Design review of an antibody Fv against a Burkholderiales DUF2489 domain-containing protein

Target sequence: MNEREMTERRRLVELAHAMLDGKLSFLEGAVQVHAIKNRLIGIAERDPDFDAFLTIMSETDHLPLEAQRLLWAPEALARLEPEFKRTEEWAKSFAPQACRKLIARFDTVGGESDDA

Starting Fv: VH: EVQLQESGPSLVKPSQTLSLTCSVTGDSIASGFWSWIRKFPGNKLEYMGYITPIGDTDYHPSLKSRISITRDTSKNQYYLQLNSVTTEDTATYYCARGSLKYWGQGTSVTVSS VL: DIVLTQSPATLSVTPGDSVSLSCRASQSIYKVLHWYQQKSHESPRLLIKYANQLLSGIPSRFSGSGSGTDFTLSINSVETEDFGMYFCQQILNFPFTFGGGTKLEIK

A model of the two together, with the target as the first chain:
């Protein structure tokens, strides 16, 4: 496994922890997880451990996230806030389990939780 | 405000390729997830696959060897190709956006010799 | 693949009746479920997302409940325009699967 692949795996685990700790929303985290998945080597075209994040992305493709928020007026973002909150609460019903699966799977190289 | 419209043949012979077009207005196809769904006689729905904002695709496992979903962002259209069709592919075909809030009106396709 | 089983297959009612339609999943899908209505010669219409969130423009007589494996679509005081097919869909795992549908018809 090359150095770049190891770095991407560490970032993935960090994102999963940040989402579980409440430091990163599940909506924002799903976008970043998907970007990392696309850069990982040996991940199948379809991978069940990433499905939850794909689901969040597809359900929120109408909401401005990350850099897209800079393209929106502040009052428009404020009007969307109730939908952001409802969708984040919905994601909490299933995304924490998906985050834990990612940690268990990818925290095996130089990580704090090196379980076999 | 988003509108989708399917177009393509209503009759295809077995072993041929089914080619459908979805024309989208009211939003850019570069910014969302775009799907194909079909409804068989007897009211059974099947989610066939999708294309993502960056052009990645996923397909129903039973169709993976013969399906292709592509897009042309300059025309704001995306496409279904289904190779080697049989009578079991007779269905109404729908295009739809991400959460399936927006559906096309559907196009009926019969596969018959 | 996650299997969704809808029951009953057909439900015959008189306008003004209240009804409940069932959708059961072969494994937990949490609240990752949509409900659709499809009338004759029309495309499906999304009524409820995330098990219980009613879309804007859908009448308040429609409601959804459930989590895990058992889900219910309720219609309080059915109106004549409500007759048609109802489908549930899971969106937790690809391929996203639909239930077999419930036909709501006039008695």
């Amino acid at each position: 496994m090359n150095e770049r692949e190891m770095t991407e795996r560490r970032r993935l685990v960090e994102l999963a922890h940040a989402m579980l700790d409440g430091k990163l929303s599940f909506l924002e985290g799903a976008v970043q997880v998907h970007a990392i998945k696309n850069r990982l080597i040996g991940i199948a075209e379809r991978d069940p451990d990433f499905d939850a994040f794909l689901t969040i992305m597809s359900e929120t493709d109408h909401l401005p996230l990350e850099a897209q928020r800079l393209l929106w007026a502040p009052e428009a973002l404020a009007r969307l806030e109730p939908e952001f909150k409802r969708t984040e609460e919905w994601a909490k019903s299933f995304a924490p389990q998906a985050c834990r699966k990612l940690i268990a799977r990818f925290d095996t190289v130089g990580g704090e939780s090196d379980d076999a | 405000e988003v509108q989708l419209q399917e177009s393509g043949p209503s009759l295809v012979k077995p072993s041929q390729t089914l080619s459908l077009t979805c024309s989208v207005t009211g939003d850019s196809i570069a910014s969302g997830f775009w799907s194909w769904i079909r409804k068989f006689p007897g009211n059974k729905l099947e989610y066939m696959g999708y294309i993502t904002p960056i052009g990645d695709t996923d397909y129903h496992p039973s169709l993976k060897s013969r399906i292709s979903i592509t897009r042309d962002t300059s025309k704001n259209q995306y496409y279904l190709q289904l190779n080697s069709v049989t009578t079991e592919d007779t269905a109404t075909y729908y295009c739809a956006r991400g959460s399936l809030k927006y559906w096309g009106q559907g196009t009926s396709v019969t596969v018959s010799s | 693949d996650i299997v969704l089983t809808q029951s009953p297959a057909t439900l015959s009612v008189t306008p003004g009746d209240s009804v409940s339609l069932s959708c059961r999943a072969s494994q937990s899908i949490y609240k990752v479920l949509h409900w659709y209505q499809q009338k004759s010669h029309e495309s499906p219409r999304l009524l409820i997302k995330y098990a219980n969130q009613l879309l804007s423009g859908i009448p308040s007589r429609f409601s959804g409940s459930g989590s895990g494996t058992d889900f219910t679509l309720s219609i309080n005081s059915v109106e004549t325009e409500d007759f048609g097919m109802y489908f549930c869909q899971q969106i937790l795992n690809f391929p996203f699967t639909f239930g077999g549908g419930t036909k709501l018809e006039i008695k």

Numbering is sequential along each chain. H: and L: mark the antibody's heavy and light chains, and unprefixed residues belong to the target. All structures and binding effects were computed, not measured.

The site was mostly helical, with acidic and hydrophobic patches. H:F33 lay against L54, M57 and S58, while H:R97 and H:K64 formed salt bridges with D61 and E45. L:H34 and L:Y50 hydrogen-bonded to E59, and L:Y30, L:V32, L:Y50 and L:L92 covered the aromatic patch at W90 and F94. CDR-L3 reached R46, D51 and T55. This Fv was the initial working design.

The predicted effect of H:D56Y with H:S99T on affinity was strongly detrimental. H:D56 in CDR-H2 had only grazed H34 and N38, and H:S99 in CDR-H3 had grazed S58 and E59. Both replacements added bulk, but the mutant could not be placed reliably, so the cause remained unclear.

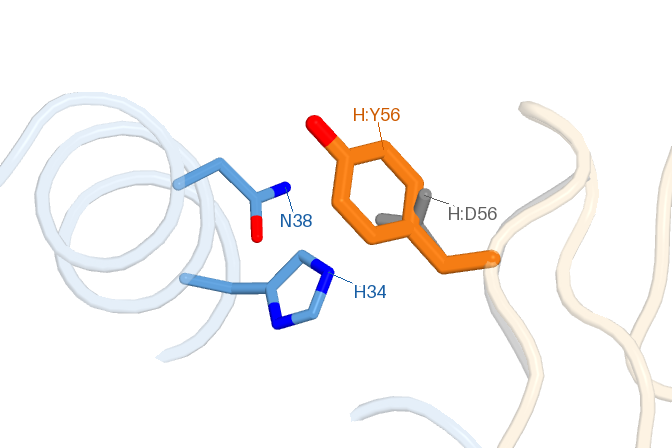
H:D56Y is overlaid on the earlier pose near H34 and N38, with the old side chain gray, the new one orange and target residues blue. Each close-up shows one of several predicted models, with close polar atoms joined by dashes; the discussion ignores those that don't recur across predictions.

Following L:I91L and L:F94Y in CDR-L3, modelled binding was greatly reduced. Leucine kept the backbone hydrogen bond to T55 but lost isoleucine's packing against T55 and E59, suggesting that branching near the backbone suited this spot. Tyrosine kept the backbone bond to D51 but lost the one to R46.

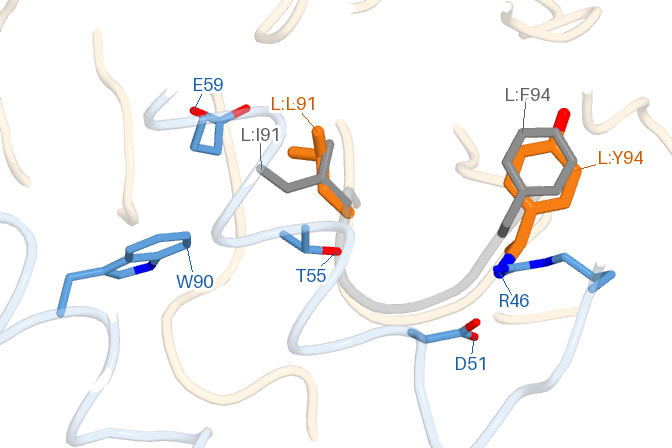
L:F94Y and L:I91L are shown with R46, D51, T55, E59 and W90.

H:I54L with L:F94A gave predicted binding about equivalent to the working design's, and was not kept. H:54 stayed at the fringe near N38, and H:Y50 lost contact with L54. Alanine at L:94 gave up the backbone bond to R46 but still touched that residue and bonded to D51, so the ring appeared dispensable.

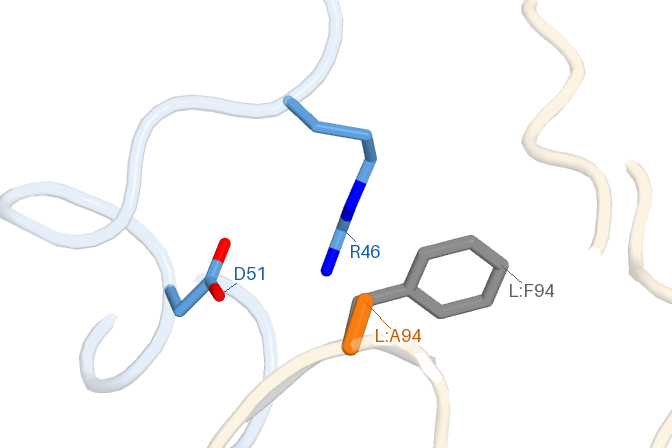
L:F94A is shown with R46 and D51.

With H:S31P and L:F94Y applied, binding was expected to go down. Proline in CDR-H1 brushed D61 just as serine had. Tyrosine again lost the backbone bond to R46, but alanine had done so without a net penalty, so the contacts did not explain the decline.

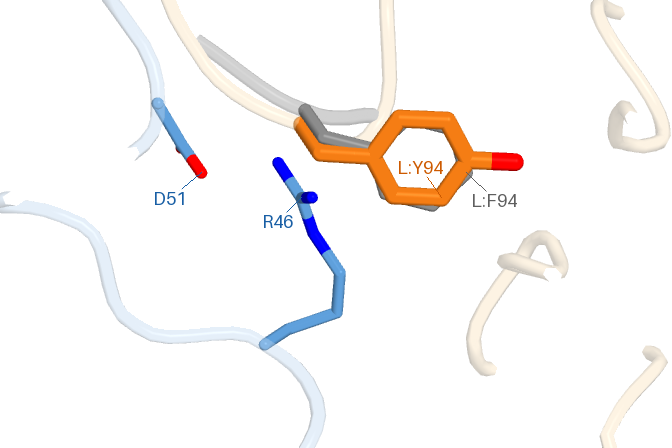
L:F94Y is shown with R46 and D51.

The computed effect of H:R97W with L:Y50I was severely detrimental, and no reliable pose emerged. Tryptophan could not replace arginine's salt bridge to D61, and isoleucine lacked both the hydroxyl that had bonded to E59 and the ring that had met W90. Either loss could have been responsible.

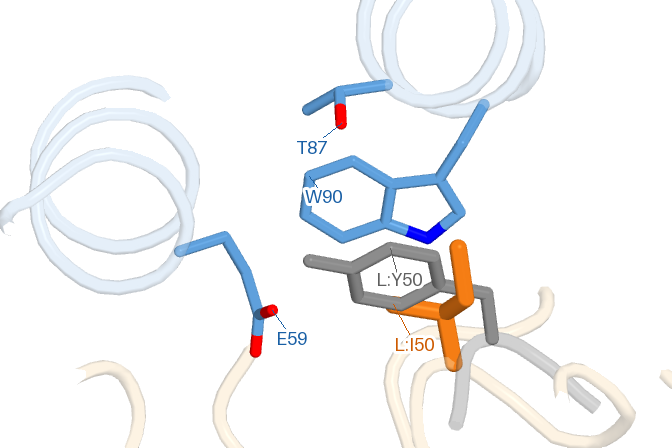
L:Y50I is shown with E59, T87 and W90.

After H:L100Y and L:F96L, predicted binding was enhanced, and this mutant became the working design. Tyrosine in CDR-H3 brushed S58 and E59, where leucine had made no lasting contact, while L:96 lost its faint touch on T55. Such small changes did not account for the gain.

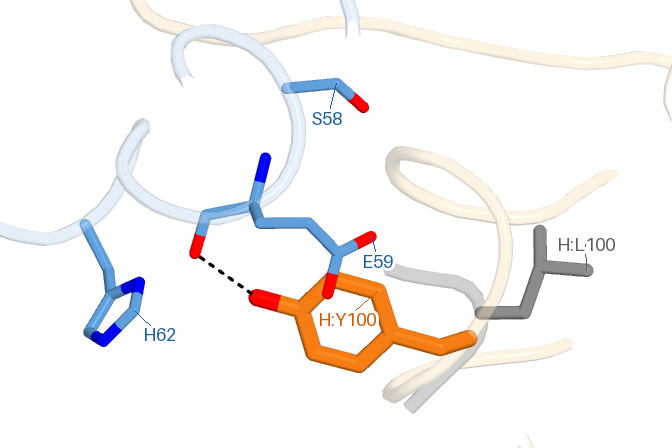
H:L100Y is shown with S58, E59 and H62.

Compared with the new working design, H:F33H with L:K31Y produced far looser modelled binding and no dependable pose. A smaller, polar histidine plausibly suited L54 and M57 less well than phenylalanine. L:K31 had bonded to W90 through its backbone, and tyrosine's share of the loss was unknown.

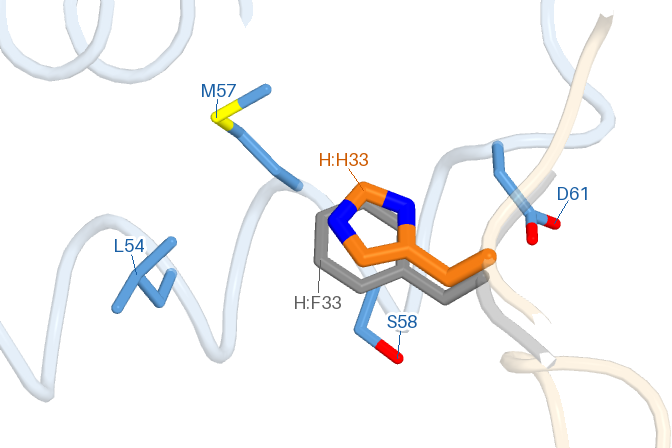
H:F33H is overlaid on the earlier pose with L54, M57, S58 and D61.

When H:I54D and H:K101R were applied, predicted binding stayed about flat, and neither was kept. Aspartate turned a glancing contact with N38 into hydrogen bonds with H34 and N38, and arginine newly brushed H62 and E83. Polar bonds at an exposed edge may merely replace bonds to water.

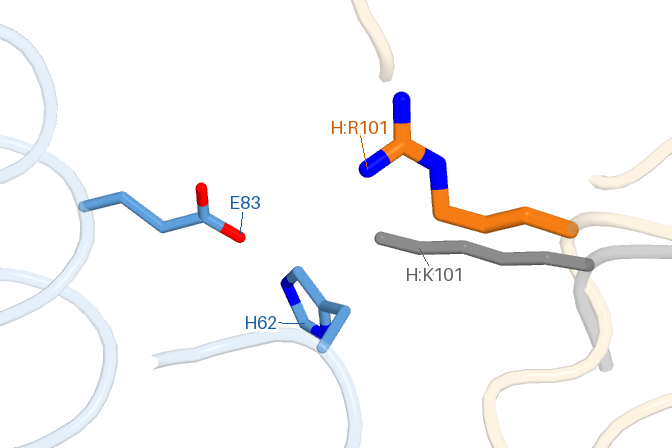
H:K101R is shown with H62 and E83.

The expected effect of L:Q53Y with L:F94Y on affinity was detrimental. L:Y53 packed against R86 and hydrogen-bonded to it, improving on glutamine's light touch, while L:Y94 bonded to R46 and D51 through its backbone. However, L:K49 switched its salt bridge from E83 to E59, and L:Y50 lost its bond to E59. That rearrangement may have outweighed the additions.

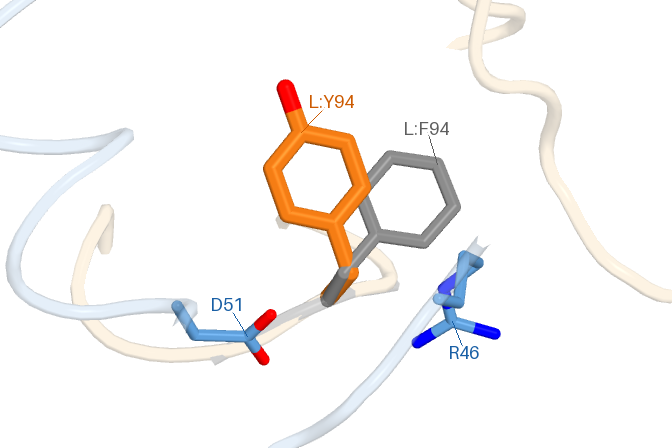
L:F94Y is shown with R46 and D51.

Following H:F33Y and L:V32P, computed binding was sharply reduced, with no trustworthy pose. Tyrosine added a hydroxyl to the ring lying against L54 and M57. Proline replaced the valine against W90 and F94 and could have distorted CDR-L1.

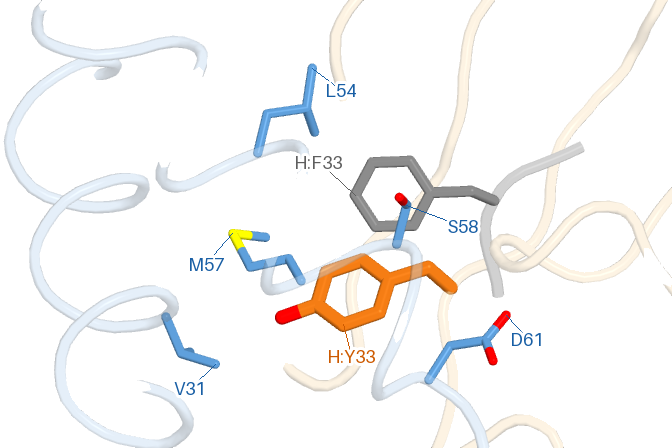
H:F33Y is shown with V31, L54, M57, S58 and D61.

H:D56E with L:V32W produced much looser predicted binding, and the complex could not be modelled with confidence. H:D56 had only skimmed N38, whereas L:V32 had sat directly against W90 and F94. Crowding by the large indole seemed the likelier cause.

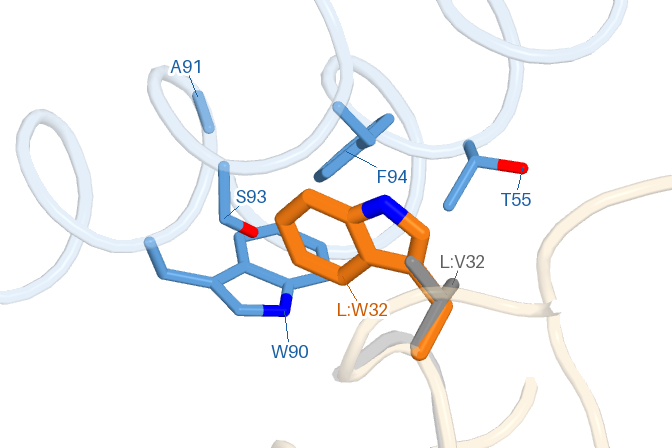
L:V32W is overlaid on the earlier pose with T55, W90, A91, S93 and F94.

With H:G98S and H:Y100G applied, binding was predicted to go up, and the mutant became the working design. Serine grazed E59 where glycine had grazed S58, and H:100 no longer touched the target. H:F33 gained packing against D61, although H:R97 lost a bond to that residue's backbone. CDR-H3 may have settled differently, and the tyrosine's contacts were apparently unnecessary.

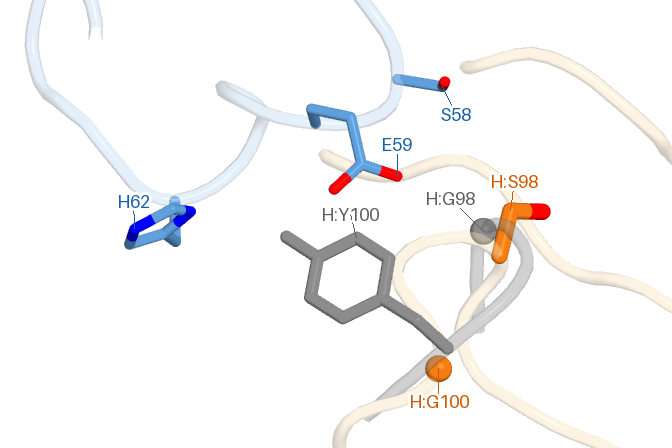
H:G98S and H:Y100G are shown with S58, E59 and H62.

The modelled effect of H:I54L with L:V32I was detrimental. H:54 lost its marginal contact with N38. Isoleucine still met W90 and F94, but L:L92 came away from F94. Since H:I54L had appeared earlier in a neutral mutant, the extra carbon at L:32 was the stronger suspect.

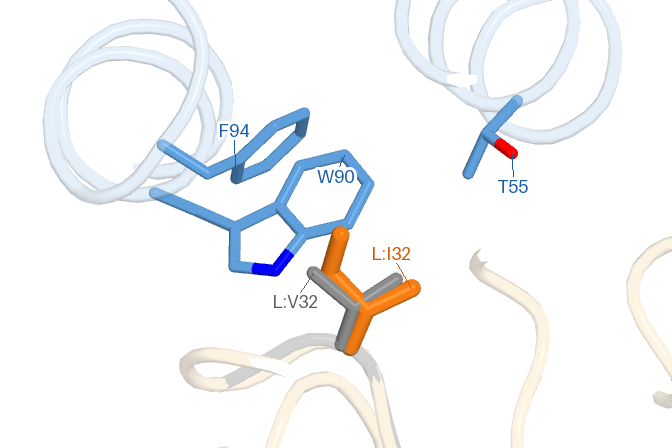
L:V32I is shown with T55, W90 and F94.

After H:F33Y and L:V32P were introduced into this working design, predicted binding was again greatly reduced, without a reliable pose. The altered CDR-H3 did not offset changes to the residues covering L54 and M57 on one side and W90 and F94 on the other.

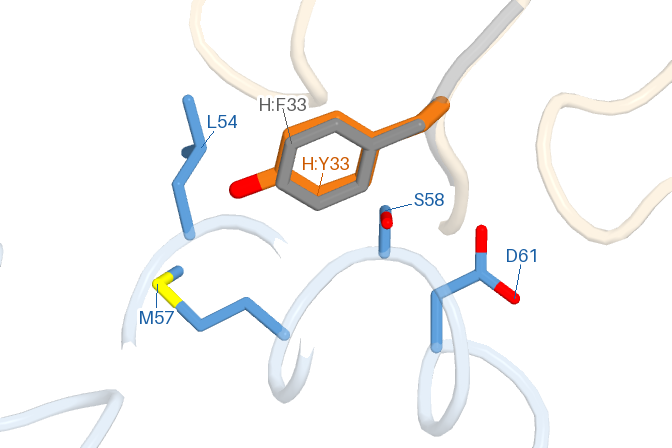
H:F33Y is overlaid on the earlier pose with L54, M57, S58 and D61.

H:R97A with H:S98N gave far looser computed binding than the working design, and its placement was uncertain. H:S98 had hardly reached E59, but alanine removed the charge paired with D61. Together with the H:R97W mutant, this suggested that the salt bridge mattered.

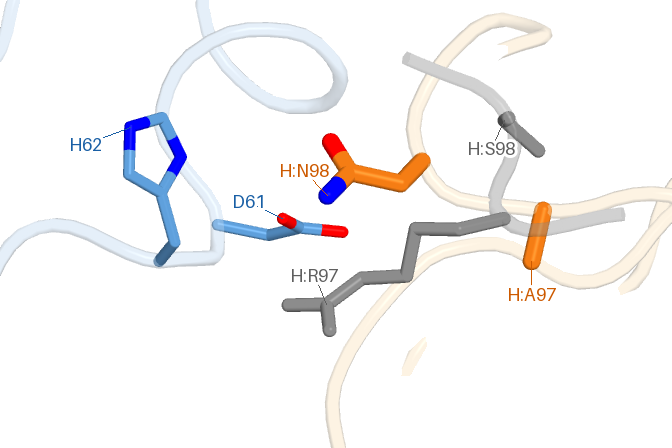
H:S98N and H:R97A are shown with D61 and H62.

When H:F33Y and L:I91L were applied, binding was expected to fall steeply, and no convincing pose was found. The pair altered the ring against L54 and M57 and the branched side chain against T55 and E59. Each substitution had already appeared in a much poorer mutant, so neither could be singled out.

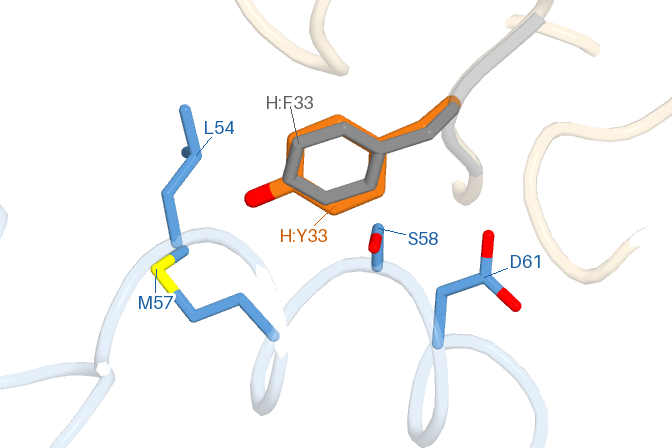
H:F33Y is overlaid on the earlier pose with L54, M57, S58 and D61.

The predicted effect of L:Y30F with L:V32L was strongly detrimental. Phenylalanine kept the contacts with F94 and Q97, and leucine those with W90 and F94. Elsewhere, L:L92 separated from F94, L:Q53 from R86 and H:D58 from R46. As with isoleucine, a larger L:32 may have pushed neighboring contacts apart, though the missing hydroxyl at L:30 could also have contributed.

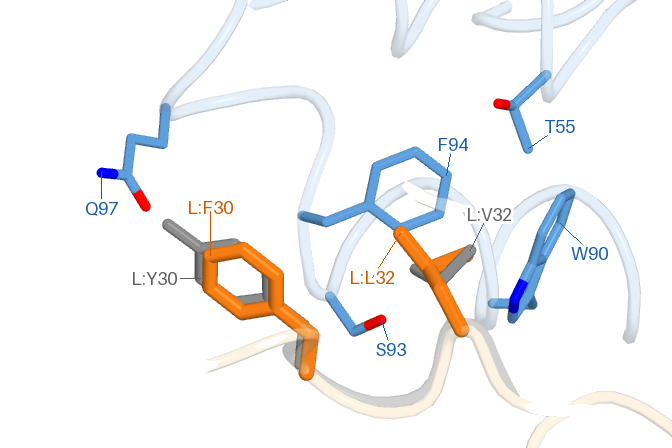
L:Y30F and L:V32L are shown with T55, W90, S93, F94 and Q97.

Following L:N93R and L:L96R, modelled binding was enhanced, and both were carried forward. L:R96 hydrogen-bonded to S58, which leucine could not do, and H:D56 gained a bond to N38. L:R93 gave up asparagine's bond to D51 and lay near the like-charged K101, while L:Y30 lost packing against Q97. The contacts pointed toward L:R96 as the helpful change, although added positive charge near an acidic surface might also have helped.

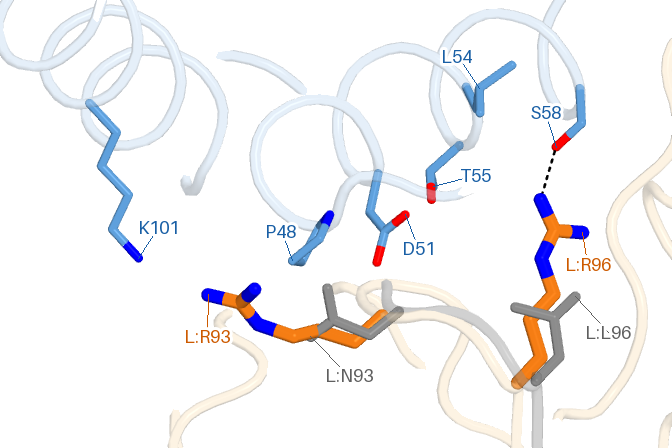
L:N93R and L:L96R are shown with P48, D51, L54, T55, S58 and K101.

This last mutant was the best overall, with a confidently modelled interface and far better predicted binding than the start. Its net substitutions were H:G98S, H:L100G, L:N93R and L:F96R.

Final Fv: VH: EVQLQESGPSLVKPSQTLSLTCSVTGDSIASGFWSWIRKFPGNKLEYMGYITPIGDTDYHPSLKSRISITRDTSKNQYYLQLNSVTTEDTATYYCARSSGKYWGQGTSVTVSS VL: DIVLTQSPATLSVTPGDSVSLSCRASQSIYKVLHWYQQKSHESPRLLIKYANQLLSGIPSRFSGSGSGTDFTLSINSVETEDFGMYFCQQILRFPRTFGGGTKLEIK

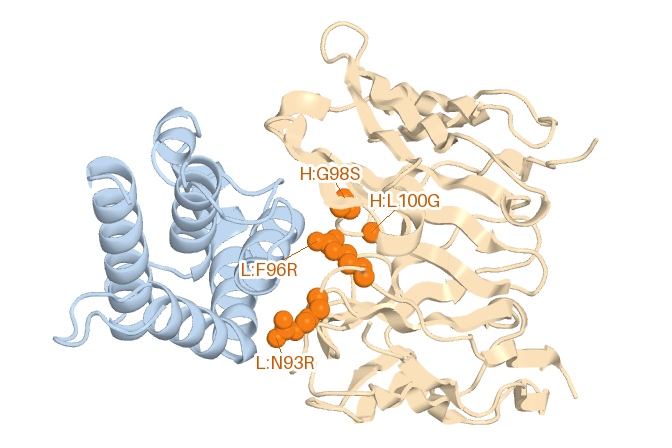
The final complex is shown with the target pale blue, the binder pale orange and side chains that differ from the start as orange spheres.

Substitutions always came in pairs, so preferences at single positions remained inferences. The predictions favored phenylalanine at H:33 against L54 and M57, a compact valine at L:32 against W90 and F94, and isoleucine at L:91 against T55 and E59. They also favored keeping polar partners for the acids, with H:R97 at D61 and L:Y50 at E59, where the untested L:H34 also bonded. The gains came from CDR-H3 and CDR-L3, ending with serine at H:98, glycine at H:100 and arginines at L:93 and L:96, the latter reaching S58. H:54 and H:101 appeared tolerant, and extra edge contacts brought no clear benefit. The predictions argued against a polar ring at H:33, proline or anything larger than valine at L:32, an uncharged H:97, leucine at L:91 and tyrosine at L:94.